User: The target is an ArnR1-like winged helix-turn-helix domain-containing protein from Nitrosotenuis.

Target sequence: MKIENKRQKSRTAARRIDTEVVKRIITILHDDGNEKKTKISLKAHLSYDKCLSYLEWLELMGLIRKENDDQDSELINLTEKGNELYLKYSEDRNSITIEDS

Starting antibody Fv, with chains H: and L: each numbered sequentially: VH: QVQLVQSGAEVKKPGASVKVSCKASGYIGRHSYIHWVRQAPGQRLEWMGWIKPYSGETRYSQKFQDRVTITRDTSTTTAYMELSSLRSEDTAVYYCALKGFIEIFLTIGIWGQGTMVTVSS VL: DIVMTQSPDSLAVSLGERATINCKSSQSLLDSYGAPVNFAWYQQKPGQPPNLLIYWLTILNSGVPDRFSGSGSGTDFTLTISSLQAEDVAVYYCHQSLKSPYTFGGGTKVEIK

Reply: All structures and binding effects here are model predictions, so experiments might show something different.

User: The first variant has tyrosine in place of H:Gly29, which grazes target Asp92, and asparagine in place of H:Arg30, which contacts Glu91, Asp92 and Ser95. Would you expect this to destabilise the complex?

Reply: No, stability likely stays about the same, so the starting design remains the running best. H:Tyr29 packs against Asp92 while H:Asn30 keeps only Ser95, perhaps an even trade.

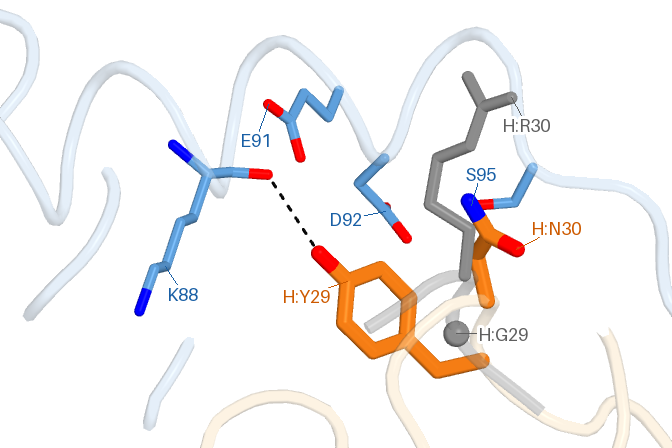
H:Tyr29 and H:Asn30 near target Lys88, Glu91, Asp92 and Ser95, with old side chains gray, new ones orange and target residues blue. Here and below, any dashes link polar atoms that lie close in one sampled model; only those that persist from model to model count as bonds in the text.

User: Is binding preserved with leucine in place of H:Tyr27, which lies against Ile96, and glycine in place of H:Glu103, which has no lasting contact?

Reply: Preserved and improved, by prediction, making this the running best. H:Leu27 keeps Ile96, H:Gly103 brushes Thr19 and Tyr89, and the binder shifts so that H:Ile104 reaches Ile26 and Tyr89. Removing the glutamate may help CDR-H3 settle, though neither replacement is isolated.

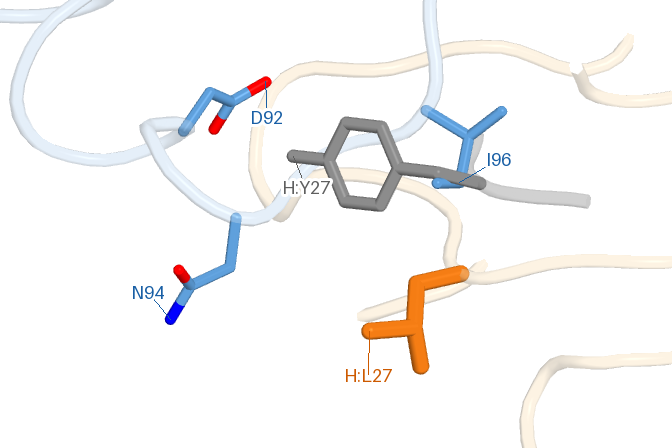
Leucine in place of H:Tyr27, with target Asp92, Asn94 and Ile96.

User: Next come tyrosine in place of H:Leu27, on Ile96; asparagine in place of L:Tyr33, on Gly62, Thr79 and Lys81; and serine in place of L:Thr58, on Thr12. Is it true that binding would be unaffected?

Reply: No, predicted binding drops sharply, and the running best stands. The pose moves, H:Tyr27 hydrogen-bonds to Asp92's backbone, L:Asn33 merely grazes Lys81 and L:Ser58 grazes Arg15. Lost light-chain packing may be the cost.

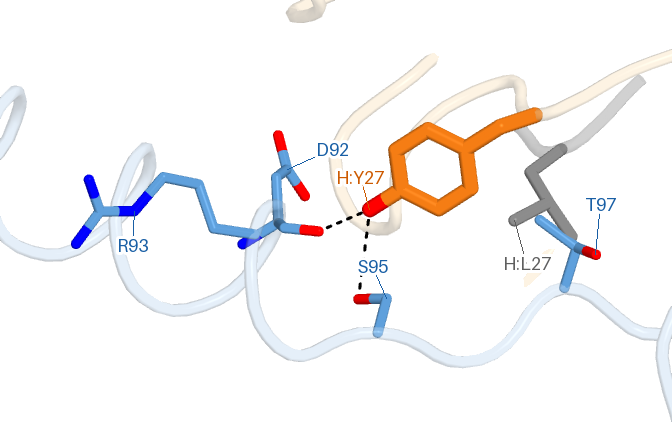
Tyrosine in place of H:Leu27, with target Asp92, Arg93, Ser95 and Thr97, the old binder overlaid on the new pose.

User: Would you expect methionine in place of L:Pro36, on Met61, and isoleucine in place of L:Trp56, on Met61, Leu63 and Leu85, to destabilise the complex?

Reply: Yes, it is likely destabilised severely, so both are dropped. In a shifted pose, L:Met36 hardly reaches Met61, and L:Ile56 contacts Trp57 and Met61 but neither leucine. This hydrophobic patch may need the broad indole, the rigid proline or both.

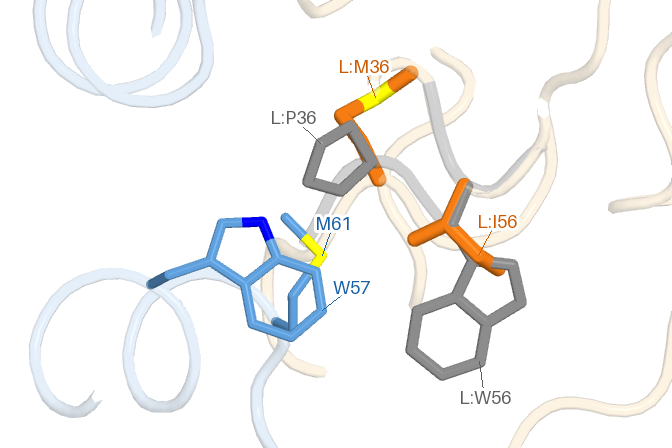
L:Ile56 and L:Met36, with target Trp57 and Met61, the old binder overlaid on the new pose.

User: Take lysine in place of H:Arg30, which contacts Glu91 and Asp92, asparagine again in place of L:Tyr33, around Lys81, and valine in place of L:Thr58, on Thr12. Is binding preserved?

Reply: No, predicted binding is reduced, and none is kept. H:Lys30 holds the backbone bond to Asp92 but loses Glu91, and L:Val58 adds Trp57. L:Asn33 again gives up the tyrosine's packing, a plausible shared cause.

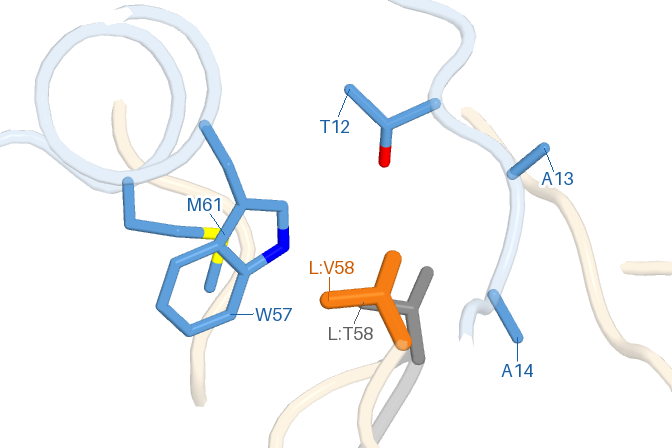
Valine in place of L:Thr58, with target Thr12, Ala13, Ala14, Trp57 and Met61.

User: Now phenylalanine in place of H:Gly29, which skims Asp92 and Ser95; lysine in place of H:Arg30, on Glu91 and Asp92; and aspartate in place of H:Gly109, which makes no stable contact. Would binding be unaffected?

Reply: No, it is predicted to drop, leaving the running best unchanged. H:Phe29 and H:Asp109 find no partner, and H:Lys30 only brushes Ser95 and Ile96. The binder shifts and H:His31 loses Lys88 and Glu91, suggesting that CDR-H1 is unseated.

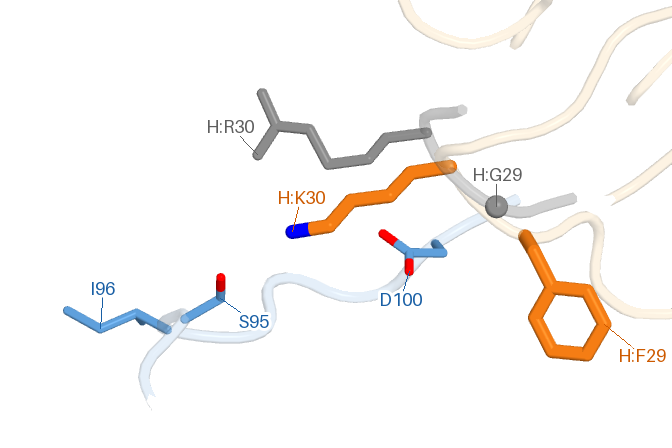
H:Lys30 and H:Phe29, with target Ser95, Ile96 and Asp100, the old binder overlaid on the new pose.

User: Would you expect tyrosine in place of H:Leu27, on Ile96, and glutamate in place of H:Lys99, which has no regular contact, to destabilise the complex?

Reply: No, it is likely stabilised, and this becomes the running best. H:Tyr27 just grazes Ser95 and H:Glu99 stays unengaged, but the pose changes: H:Phe105 gains Leu63, and L:Pro36's backbone bonds to Lys81. The charge reversal may act indirectly through CDR-H3's shape.

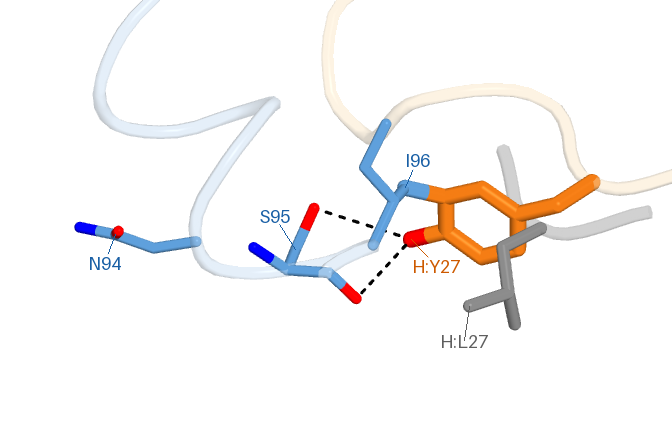
Tyrosine in place of H:Leu27, with target Asn94, Ser95 and Ile96.

User: Is binding preserved with glutamate in place of H:Gly103, which skims Thr19 and Tyr89, and serine in place of L:Ala35, which skims Leu60, Met61, Gly62 and Lys81?

Reply: No, predicted binding is reduced, so neither stays. L:Ser35 hydrogen-bonds to the Leu60 and Met61 backbone. H:Glu103 forms a salt bridge with Lys23 but sits near the like-charged Glu20, while H:Ile104 loses Val22 and H:Phe105 loses Leu63. Together with the earlier gain, this suggests glycine suits H:103 better.

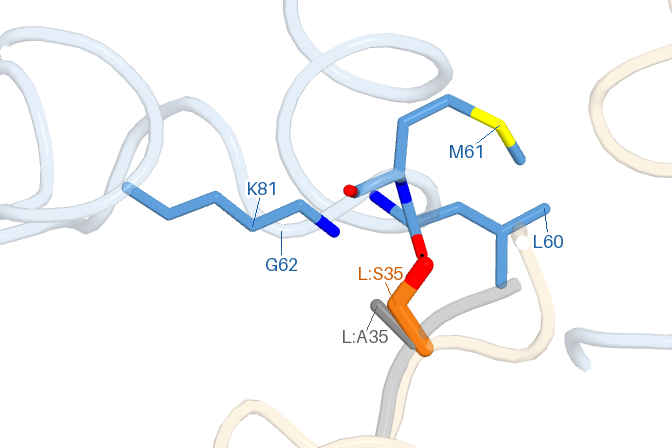
Serine in place of L:Ala35, with target Leu60, Met61, Gly62 and Lys81.

User: L:Tyr33 now hydrogen-bonds to Glu80 and lies against Lys81, and L:Ser62 grazes Arg16. Is it true that glutamine in place of each would leave binding unaffected?

Reply: Yes, essentially unaffected in the prediction, so the running best holds. Neither glutamine makes a lasting contact, so the tyrosine seems dispensable in this pose.

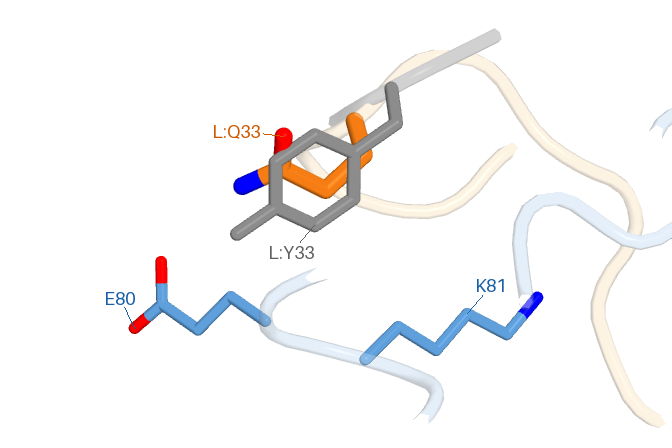
Glutamine in place of L:Tyr33, with target Glu80 and Lys81.

User: Consider leucine in place of H:Arg30, whose backbone bonds to Asp92, and arginine in place of L:Thr58, which contacts Thr12, Arg15, Trp57 and Met61. Would you expect destabilisation?

Reply: No, stability likely stays the same, and neither is adopted. Both positions keep their backbone bonds, which may explain the tolerance. L:Arg58 also trades a hydrogen bond to Trp57 for one to Thr12's backbone.

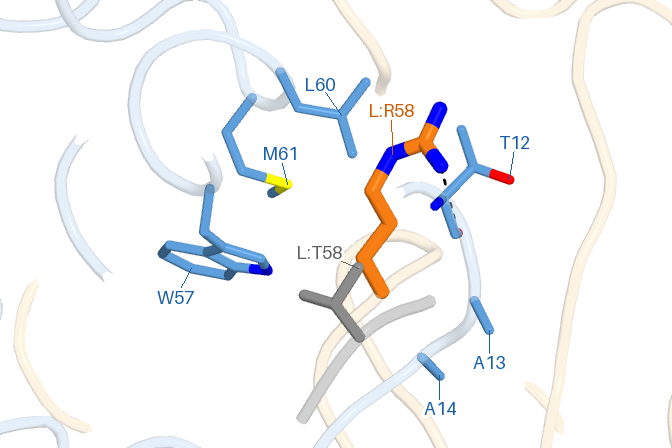
Arginine in place of L:Thr58, with target Thr12, Ala13, Ala14, Trp57, Leu60 and Met61.

User: Neither L:Val37 nor L:Phe39 consistently touches the target. Is binding preserved with isoleucine and leucine, respectively, in their place?

Reply: No, it is predicted to fall, and both are discarded. The new residues also make no stable contact, so the interface offers no explanation; they may disturb CDR-L1's support.

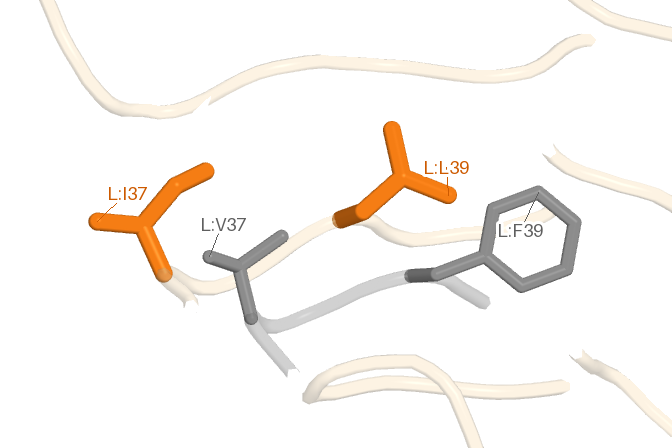
L:Ile37 and L:Leu39, with no target residue close enough to draw.

User: What about aspartate in place of L:Pro36, which contacts Met61 and Lys81, and isoleucine in place of L:Leu57, which brushes Thr12 and Ala14? Would binding be unaffected?

Reply: No, predicted binding drops, so the running best stays. L:Asp36 keeps both contacts and adds a backbone bond with Leu60, L:Ile57 grazes Met61, and H:Ile104 swaps Val22 for Tyr86. Losing proline's rigidity may outweigh the added bond.

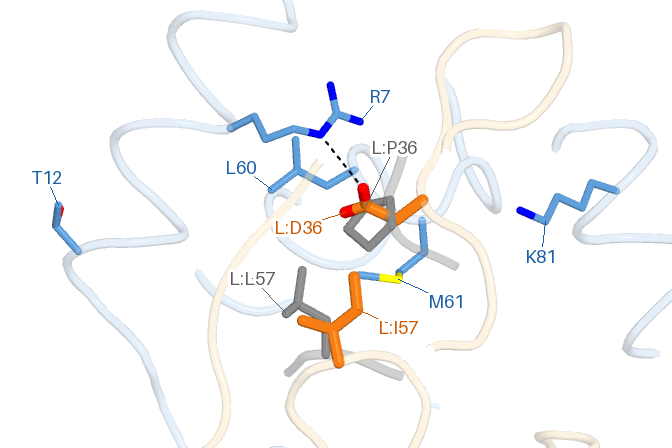
L:Asp36 and L:Ile57, with target Arg7, Thr12, Leu60, Met61 and Lys81.

User: Take histidine in place of H:Phe101, on Lys88, Tyr89 and Asp92; aspartate in place of L:Tyr33, on Glu80 and Lys81; and tyrosine in place of L:Leu98, which has no steady partner. Would you expect these to destabilise the complex?

Reply: No, it is likely stabilised, giving a new running best. H:His101 keeps the packing, hydrogen-bonds to Asp92 and pairs backbones with Ile98. L:Asp33's backbone bonds to Arg7, while L:Tyr98 stays unengaged. A polar ring plausibly suits this partly charged spot, though the replacements share the credit.

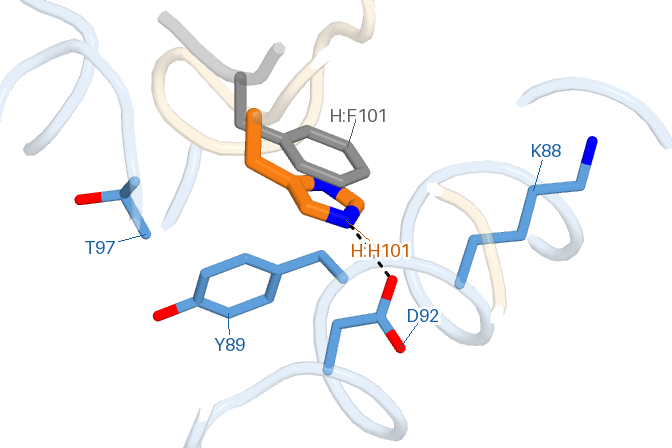
Histidine in place of H:Phe101, with target Lys88, Tyr89, Asp92 and Thr97.

User: Is binding preserved with phenylalanine in place of L:Pro36, on Met61 and Lys81, and threonine in place of L:Ile59, on Ile17 and Trp57?

Reply: No, predicted binding is greatly reduced, and both are rejected. The variant has no reliable pose, so its contacts are unknown. Phenylalanine may crowd the site, and threonine offers less hydrophobic surface.

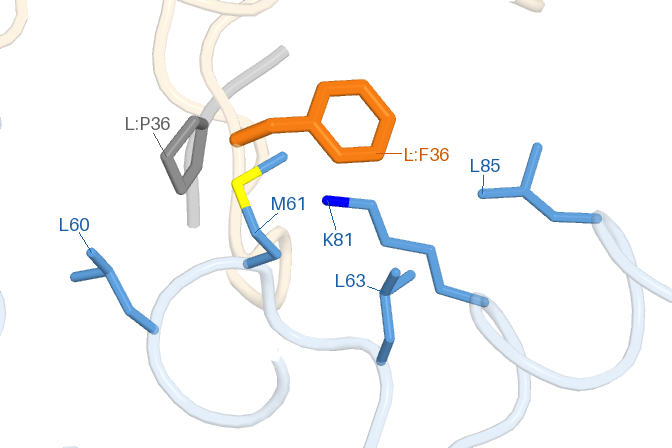
Phenylalanine in place of L:Pro36, overlaid on the earlier pose, with target Leu60, Met61, Leu63, Lys81 and Leu85.

User: Is it true that serine in place of H:Phe105, on Val22, Trp57, Leu63 and Leu85, and phenylalanine in place of L:Leu60, on Arg15 and Arg16, would leave binding unaffected?

Reply: No, predicted binding drops steeply, so neither is kept. L:Phe60 retains its contacts and adds Ala14, but H:Ser105 loses the whole hydrophobic patch and the pose shifts. Removing that aromatic anchor is the likelier cause.

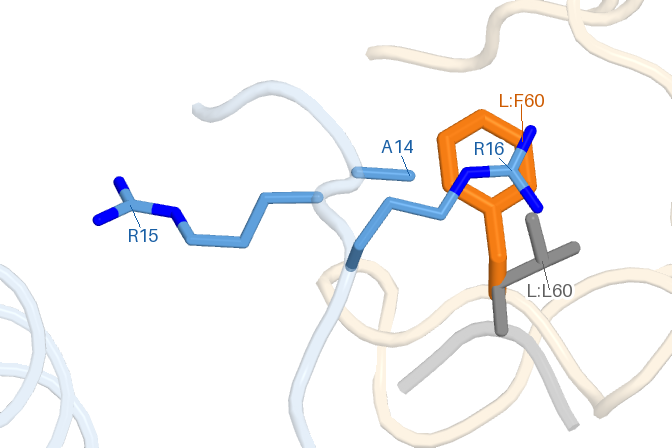
Phenylalanine in place of L:Leu60, with target Ala14, Arg15 and Arg16.

User: Which design is best overall, and what does this target want?

Reply: The best carries H:Glu99, H:His101, H:Gly103, L:Asp33 and L:Tyr98. It is predicted to bind far better than the start, with a confidently modelled interface.

Its sequence: VH: QVQLVQSGAEVKKPGASVKVSCKASGYIGRHSYIHWVRQAPGQRLEWMGWIKPYSGETRYSQKFQDRVTITRDTSTTTAYMELSSLRSEDTAVYYCALEGHIGIFLTIGIWGQGTMVTVSS VL: DIVMTQSPDSLAVSLGERATINCKSSQSLLDSDGAPVNFAWYQQKPGQPPNLLIYWLTILNSGVPDRFSGSGSGTDFTLTISSLQAEDVAVYYCHQSYKSPYTFGGGTKVEIK

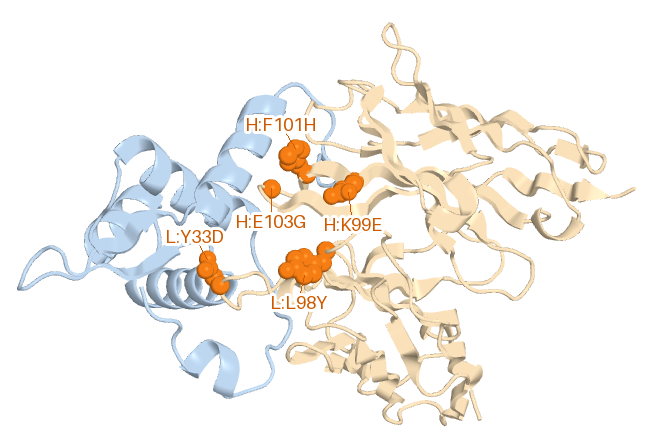
The final complex, with the target pale blue, the binder pale orange and side chains that differ from the start as orange spheres.

The predictions favor hydrophobic side chains over the target's Val22, Trp57, Met61, Leu63 and Leu85: aromatics at H:105 and L:56, isoleucines at H:104 and L:59, and proline at L:36. They favor histidines at H:31 and H:101 beside Glu91 and Asp92, glycine at H:103, and acidic L:Asp31 and L:Asp66 facing Lys81 and Arg16. H:30, L:33 and L:58 accept some changes, perhaps because they bond through their backbones.

Since the replacements come in groups, individual blame is uncertain, but the predictions argue against shrinking the hydrophobic anchors, replacing L:Pro36, putting glutamate near Glu20, or assuming that residues without target contacts are free to change.